# Changes to a minibinder against a bacterial anti-sigma factor antagonist

The target was a bacterial anti-sigma factor antagonist: MSNFSVHSRAAHSAHDVAVHVLDLEGELDAHTASDLEAAFEQCRAEDHHHIIVNGADLDYISSAGLGVFMAYVEDVREAGGDIKIANLKPKVYNVFDLLGFPMLFDIEDTEEEALARFEENAEDAPEPSDAPGENRIA

The starting binder had this sequence: MTVDEFLEAFAKNLKIVIKDYLKYGENSKYSKEDRERIFELGVKLYKRFPKYFQDEVVSNFLEYLISQ

Backbone model:
């Protein structure tokens, strides 16, 4: 039986964007995919729509595990958020890359970079002005 | 990118890998490990998002894999 765990925590953005982090550990496969599903369901129940999946301790991922990301990303985006991925070990990243996932997900080297991507996305919400200087002057 | 755009791109790549495998078998330019990962995700995405996988080469191959 594969060992896998998900640890949930909050992260703080410099611009007050609430971000929730899922720290993955071990092997994500067909036998453990339901644990990640449960974590995403809990995020939905708690209104956590800005999610970083931290793969620093993720040793293995199968297509079943990748399928979980696919199963939840639309729902999260429809709620106004995103699922971003950070800290993938090279071997695990290569699986994501093989299957085209960088096209669909923001995959960053570090959690800090993924967090910054949410700050950027939050700034894509309707603003008073397209040009910050114009808005600040007007 | 949207899920829609990803699924269209994945389905196109999947067709390429399928045709290479059907032609060359174990002499495919894709390793057995890589092919199996692509085919396995293909089956899961086909079941969930079938409209993106309606090319006859693709759908016939995926149905064959499901029947295994």
């Amino acid at each position: 039986m594969s060992n896998f765990s998900v640890h949930s925590r909050a992260a703080h953005s410099a611009h007050d964007v609430a971000v929730h982090v899922l720290d993955l550990e071990g092997e994500l496969d067909a036998h453990t995919a339901s644990d990640l599903e449960a974590a995403f369901e809990q995020c939905r129940a708690e209104d956590h729509h800005h999610i970083i999946v931290n793969g620093a301790d993720l040793d293995y991922i199968s297509s079943a595990g990748l399928g979980v990301f696919m199963a939840y990303v639309e729902d999260v985006r429809e709620a106004g958020g995103d699922i971003k991925i950070a800290n993938l070990k090279p071997k695990v990243y290569n699986v994501f890359d093989l299957l085209g996932f960088p096209m669909l997900f923001d995959i960053e080297d570090t959690e800090e970079e993924a967090l910054a991507r949410f700050e950027e996305n939050a700034e894509d919400a309707p603003e008073p002005s397209d040009a910050p200087g114009e808005n600040r002057i007007a | 990118m949207t899920v829609d755009e990803f699924l269209e791109a994945f389905a196109k790549n999947l067709k390429i890998v399928i045709k290479d495998y059907l032609k060359y078998g174990e002499n495919s330019k894709y390793s057995k490990e890589d092919r199996e990962r692509i085919f396995e995700l293909g089956v899961k995405l086909y079941k969930r998002f079938p409209k993106y996988f309606q090319d006859e080469v693709v759908s016939n191959f995926l149905e064959y894999l499901i029947s295994q």

All structures and binding effects here were predicted by computer, and none was measured.

Trial 1. Let's begin in the binder's first helix, with phenylalanine 6 to lysine. The phenylalanine ring lay against the target's Met70, Gly100, Phe101 and Leu104. The change was predicted to be very harmful, and the variant could not be placed reliably on the target. A charged amine was probably a poor substitute for a ring in such greasy surroundings.

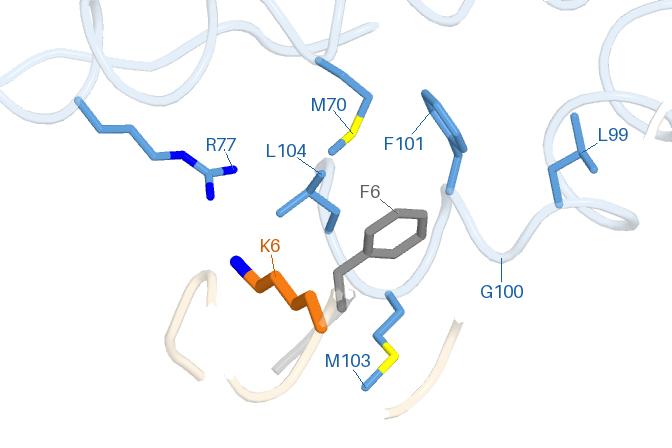
Phenylalanine 6 to lysine, overlaid on the earlier pose, with the old side chain gray, the new one orange, and target residues including Met70, Phe101 and Leu104 blue. Dashes in these pictures mark polar contacts in a single prediction; the discussion ignores those that don't recur across predictions.

Trial 2. In the second helix came glutamate 40 to glycine. The glutamate had only grazed the target's Ser63. This variant outperformed the start in silico and became the best design so far. Gly40 also just brushed Ser63, and the binder's Arg37 lost a backbone hydrogen bond to that serine. The contacts did not explain the gain, though removing a charge from the interface's edge may have helped.

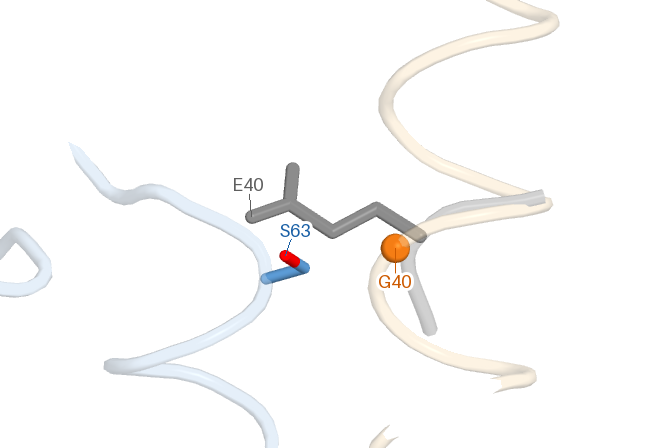
Glutamate 40 to glycine, beside the target's Ser63.

Trial 3. Three changes came together: phenylalanine 6 to tyrosine, aspartate 34 to phenylalanine and glycine 40 to glutamate. Phe6 sat in the target's Met70 patch, while Asp34, in the second helix, touched its Leu98, and Gly40 skimmed its Ser63. The combination underperformed in silico and was dropped. The binder shifted: Tyr6 added a hydrogen bond to the target's Leu99 backbone, Phe34 met Leu98, and Glu40 met Ser63 and Ala64. However, the binder's Arg37 and Ile38 left Leu98, and its Leu41 left the target's Phe101. Those losses may have outweighed the gains, but no single change could be blamed.

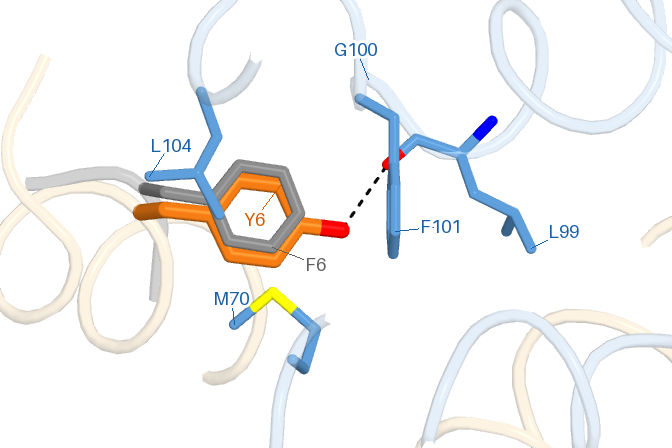
Phenylalanine 6 to tyrosine, among the target's Met70, Leu99, Gly100, Phe101 and Leu104.

Trial 4. At the binder's tip, the change was methionine 1 to tryptophan. Met1 rested on the target's Met103, with a hydrogen bond joining their backbones. Tryptophan was predicted to be harmful, so methionine stayed. Trp1 preserved both interactions, and the second helix even gained backbone hydrogen bonds to the target's Ser63, leaving the decline unexplained.

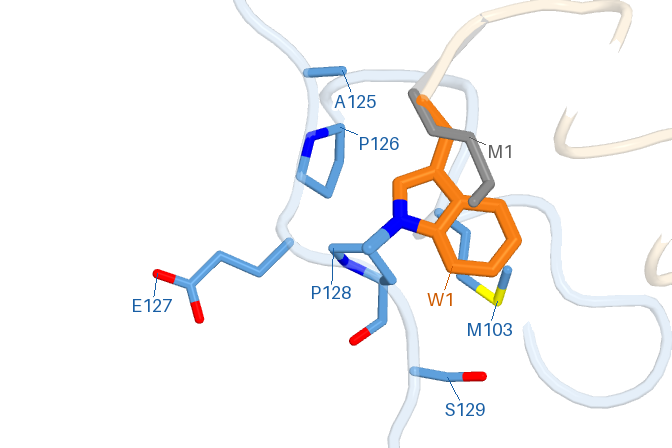
Methionine 1 to tryptophan, with the old binder overlaid on the new pose, near the target's Met103, Pro126 and Pro128.

Trial 5. Next was aspartate 34 to valine, where the second helix leaned on the target's Leu98. In silico, this underperformed the best design so far by a wide margin, and no dependable binding arrangement emerged. A neighbouring leucine might seem to invite a hydrophobic partner, but the aspartate's polar character may have mattered more.

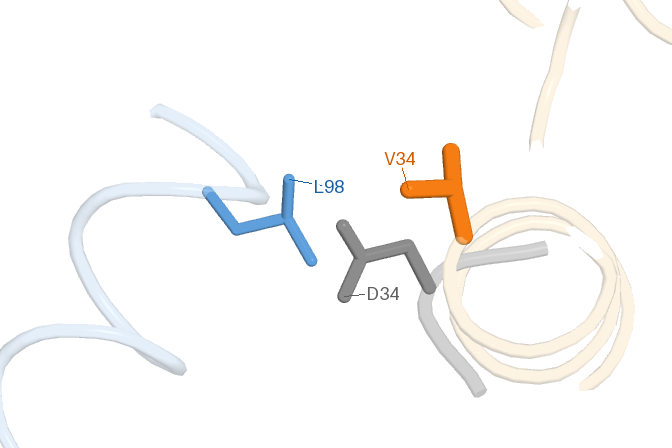
Aspartate 34 to valine, next to the target's Leu98.

Trial 6. The binder's opening loop took threonine 2 to phenylalanine. Thr2 made only glancing contact with the target's Leu104. The change was predicted to be severely harmful, leaving the binder's placement uncertain. So faint a contact could hardly explain that. Threonine often caps the start of a helix, and perhaps it did so here.

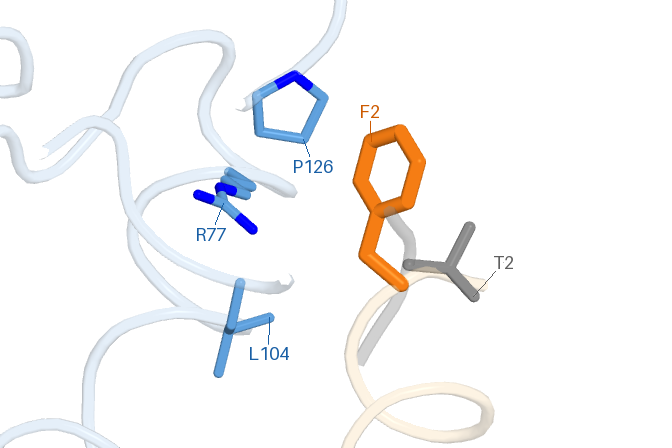
Threonine 2 to phenylalanine, with the target's Arg77, Leu104 and Pro126.

Trial 7. With phenylalanine 6 to methionine, a flexible, nonpolar chain replaced the ring touching the target's Met70, Gly100, Phe101 and Leu104. The variant underperformed heavily in silico and had no well-defined position on the target. Greasiness alone apparently was not enough, which suggested that the ring's flat, rigid shape counted.

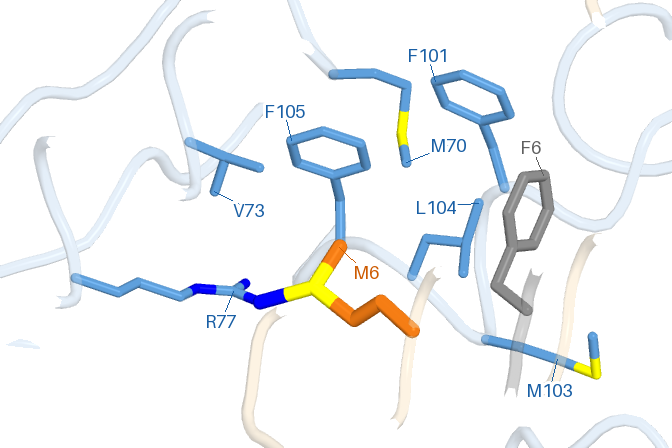
Phenylalanine 6 to methionine, near the target's Met70, Val73, Phe101 and Leu104.

Trial 8. Aspartate 34 to leucine altered the binder residue beside the target's Leu98. It was predicted to be very harmful, with no trustworthy model of the complex. Leucine suits helices much better than valine does, so their shared result pointed toward loss of the carboxylate as the likelier problem.

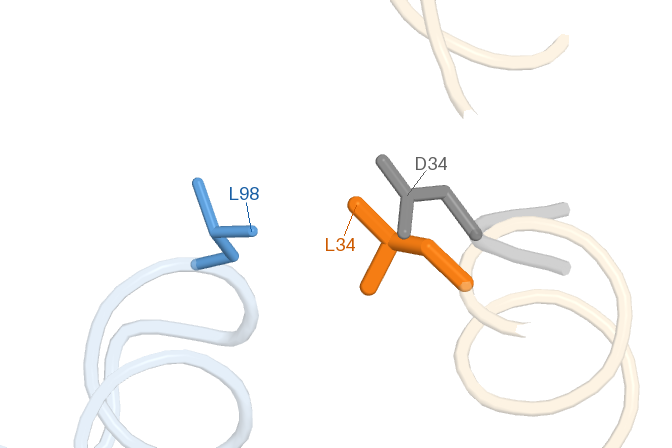
Aspartate 34 to leucine, beside the target's Leu98.

Trial 9. One helical turn along came isoleucine 38 to glutamate. The isoleucine nestled against the target's Leu98 and Leu99. This variant greatly underperformed the best design so far in silico, and how it would dock was unclear. Pressing a charge against those leucines would probably cost it water without supplying a polar partner.

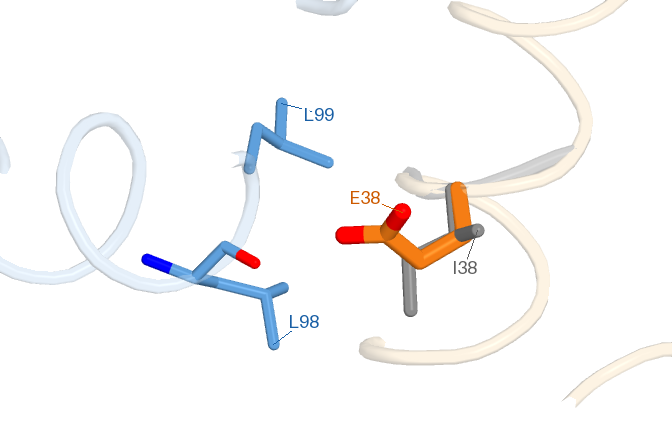
Isoleucine 38 to glutamate, overlaid on the earlier pose by the target's Leu98 and Leu99.

Trial 10. The second helix received arginine 37 to lysine, leucine 41 to asparagine and leucine 45 to glutamate. On the target, Arg37 touched Val95 and Leu98, Leu41 touched Leu99 and Phe101, and Leu45 touched Met70. Together the changes were predicted to be highly harmful, and no reliable complex resulted. Making both leucines polar plausibly spoiled the helix's hydrophobic face, although the individual effects could not be separated.

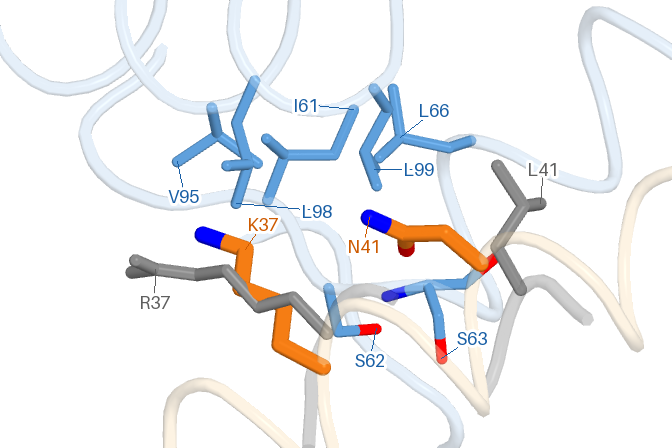
Arginine 37 to lysine and leucine 41 to asparagine, overlaid on the earlier pose near the target's Ser63, Val95, Leu98 and Leu99.

Trial 11. Phenylalanine 49 to aspartate fell in the loop after the second helix, where the ring just reached the target's Met70. The result underperformed sharply in silico. Asp49 made no consistent contact with the target. The lost touch seemed too light to account for this, so the ring may also have supported the binder's own fold.

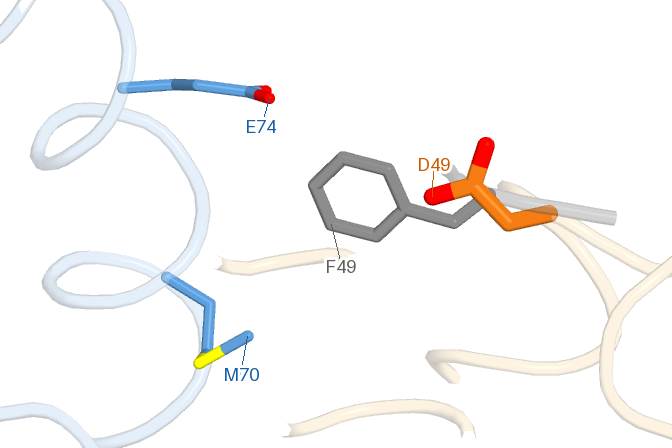
Phenylalanine 49 to aspartate, with the target's Met70 and Glu74.

Trial 12. Phenylalanine 6 to tyrosine added a hydroxyl to the ring lying against the target's Met70, Gly100, Phe101 and Leu104. It was predicted to be very helpful and was carried forward with Gly40. Tyr6 kept those neighbours and hydrogen-bonded to the target's Leu99 backbone, although the binder's Leu41 lost touch with Phe101. The hydroxyl probably anchored a ring that already fitted. In hindsight, the setback in trial 3 seemed to lie with one or both accompanying changes.

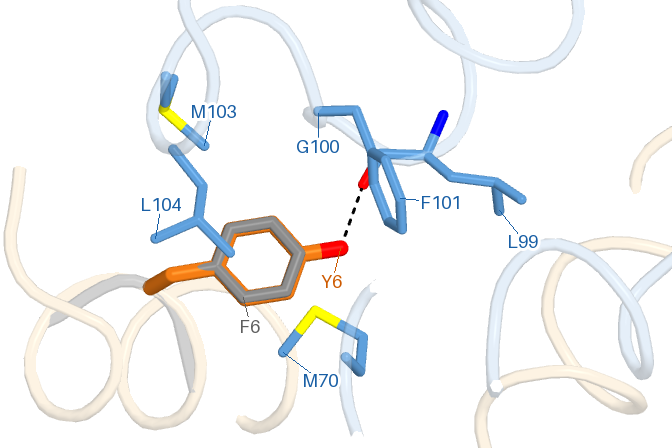
Phenylalanine 6 to tyrosine, with the target's Met70, Leu99, Phe101 and Leu104.

Trial 13. Then came tyrosine 6 to valine, at the residue that covered the target's Met70 patch and bonded to its Leu99 backbone. Valine underperformed the best design so far badly in silico, giving no credible placement. It was presumably too short to span the patch, and its side chain could not form the hydrogen bond.

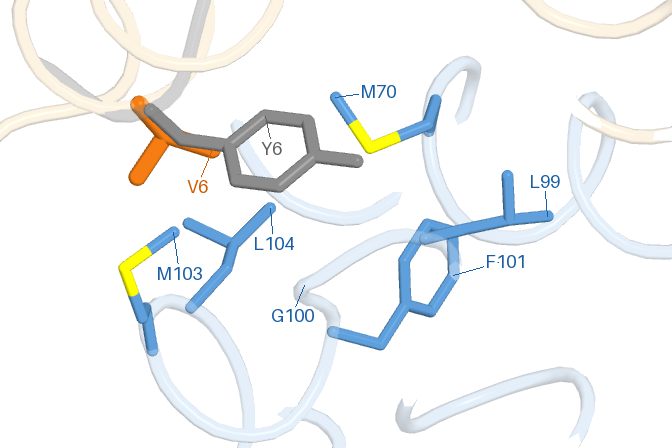
Tyrosine 6 to valine, overlaid on the earlier pose among the target's Met70, Leu99, Phe101 and Leu104.

Trial 14. In the second helix, lysine 44 to isoleucine replaced a side chain that rested against the target's Ala64. The variant outperformed the best design so far in silico, and Ile44 was kept. It touched both Ser63 and Ala64, while the binder's Arg48 gained contact with the target's Ala71. A compact, uncharged side chain likely fitted these small residues more snugly than a long, charged one.

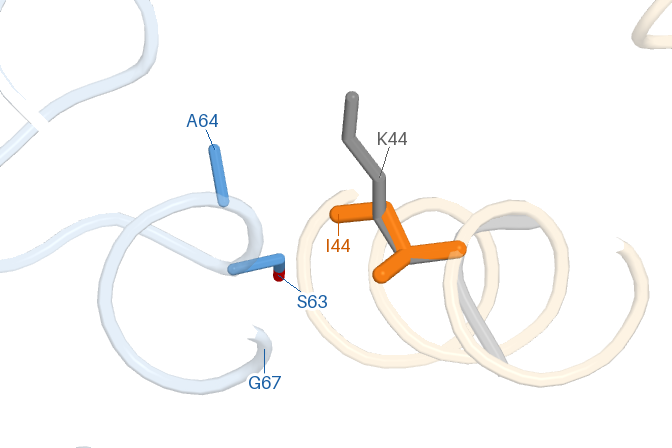
Lysine 44 to isoleucine, facing the target's Ser63, Ala64 and Gly67.

Trial 15. The next change was tyrosine 6 to methionine. Tyr6 still contacted the target's Met70, Gly100, Phe101 and Leu104 and bonded to its Leu99 backbone. Methionine was predicted to be strongly harmful, and the binding geometry was left unresolved. As in trial 7, a flexible chain seemed unable to stand in for an aromatic ring.

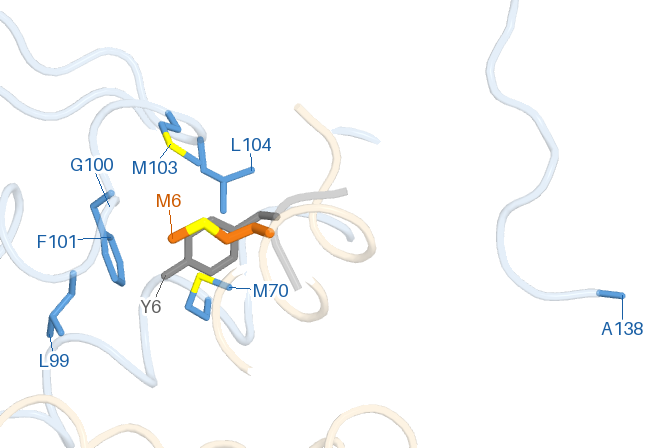
Tyrosine 6 to methionine, near the target's Met70, Leu99, Leu104 and Ala138.

Trial 16. This trial combined methionine 1 to lysine, arginine 37 to threonine and arginine 48 to threonine. Met1 lay on the target's Met103. In the second helix, Arg37 touched the target's Val95 and Leu98 and made a backbone hydrogen bond to Ser63, while Arg48 bonded to its Ala71 backbone. The set was predicted to be harmless but no better, and was not kept. Lys1 touched the target's Met103 and Pro128 without the backbone bond, Thr37 met Leu98 and Leu99, and Thr48 had no lasting contact. Either the lost hydrogen bonds mattered little or the new contacts offset them.

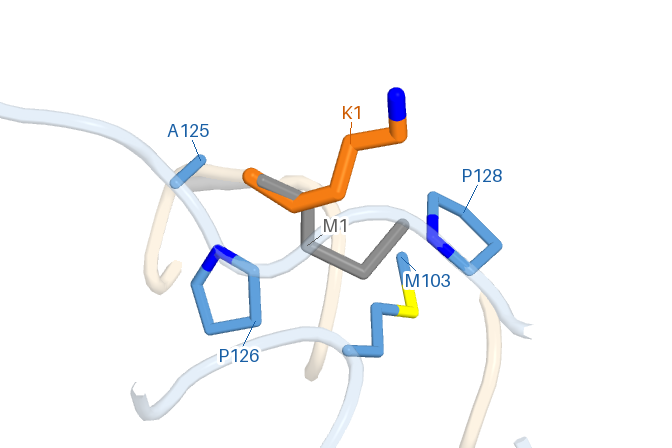
Methionine 1 to lysine, with the target's Met103, Ala125, Pro126 and Pro128.

Trial 17. Both helices were altered by leucine 14 to tyrosine, glycine 40 to leucine and leucine 41 to phenylalanine. Leu14 had no regular partner on the target, Gly40 brushed its Ser63, and Leu41 touched its Leu99 and made a backbone hydrogen bond to Ser63. The trio was predicted to be helpful and was carried forward. Tyr14 grazed the target's Ile137, Leu40 settled against Ser63, and Phe41 spread across Ser63, Leu66, Met70, Leu99 and Phe101. The binder's Val17 and Tyr30 engaged the target's tail at Ile137 and Asn135, while its Tyr6 lost Phe101 and its Ile38 lost Leu99. Fuller coverage of the hydrophobic surface was a plausible reason, but the credit belonged to the group.

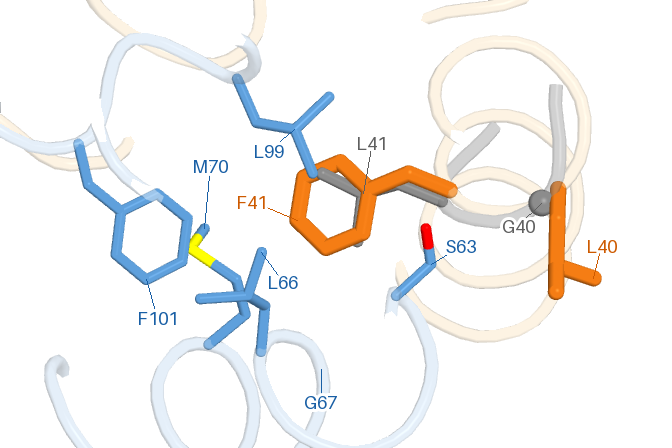
Leucine 41 to phenylalanine and glycine 40 to leucine, with the target's Ser63, Leu66, Met70, Leu99 and Phe101.

Trial 18. Tyrosine 6 to leucine replaced a ring that now touched the target's Met70, Gly100, Leu104 and Ala138 and bonded to its Leu99 backbone. In silico, the variant underperformed by a long way. Leu6 reached Met70, Met103 and Leu104 but lacked the hydrogen bond, and the binder's Phe10 and Asn13 lost their hold on the target's Ile137. Tyrosine may therefore also have helped position the target's tail along the first helix.

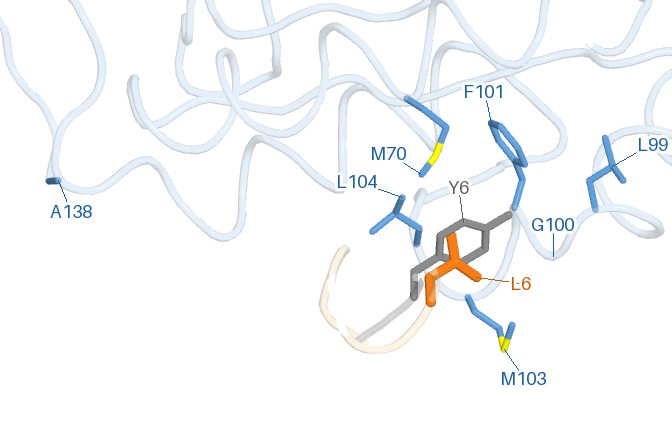
Tyrosine 6 to leucine, among the target's Met70, Leu99, Met103, Leu104 and Ala138.

Trial 19. In the second helix came arginine 37 to tyrosine. Arg37 lay along the target's Val95 and Leu98, hydrogen-bonded to its Ile61 backbone and made a backbone hydrogen bond to its Ser63. The change was predicted to be very harmful, and the binder found no convincing position. Since threonine had been tolerated alongside other changes, the bulky, rigid ring may have mattered more than the loss of arginine.

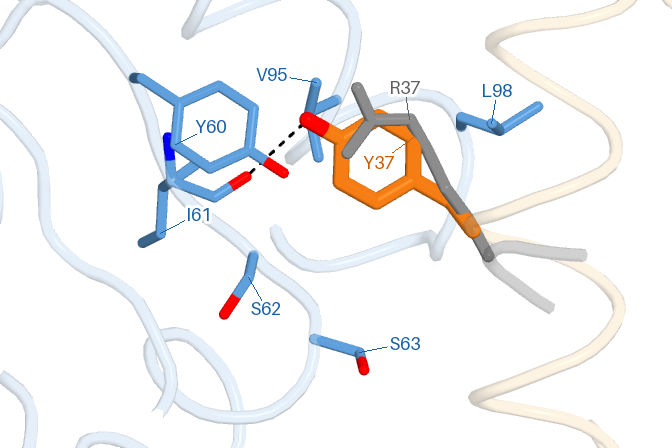
Arginine 37 to tyrosine, near the target's Ile61, Ser63, Val95 and Leu98.

The best design overall came from trial 17 and far outperformed the start in silico. It carried Tyr6, Tyr14, Leu40, Phe41 and Ile44, and its interface was predicted with confidence.

Its sequence was: MTVDEYLEAFAKNYKIVIKDYLKYGENSKYSKEDRERIFLFGVILYKRFPKYFQDEVVSNFLEYLISQ

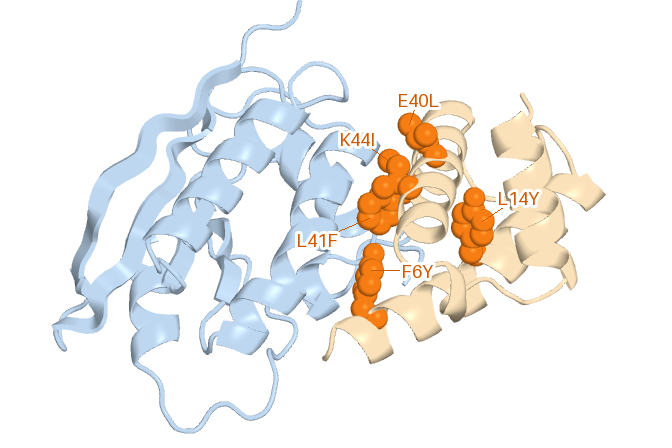
The final complex, with the target pale blue, the binder pale orange and side chains that differ from the start as orange spheres.

So what did this target want from a binder? Most clearly, the predictions favored an aromatic ring at binder position 6, against the target's Met70 and Leu104. Tyrosine, which also reached the Leu99 backbone, did best. Along the second helix they favored a hydrophobic face: Ile38 on the target's Leu98, Ile44 on its Ser63 and Ala64, Leu45 on its Met70 and, as part of a combined change, Leu40 by Ser63 and Phe41 among Leu66, Met70, Leu99 and Phe101.

Around that core, the favored design kept polar partners, with the binder's Asp34 hydrogen-bonding to the target's Asn135 and its Arg37 to the Ile61 backbone. The binder's Thr2 and Phe49 also seemed worth keeping, despite their initially light contacts. The predictions argued against nonaromatic residues at binder position 6, negative charge at 38 or 49, valine or leucine at 34, and bulky rings at 1, 2 or 37.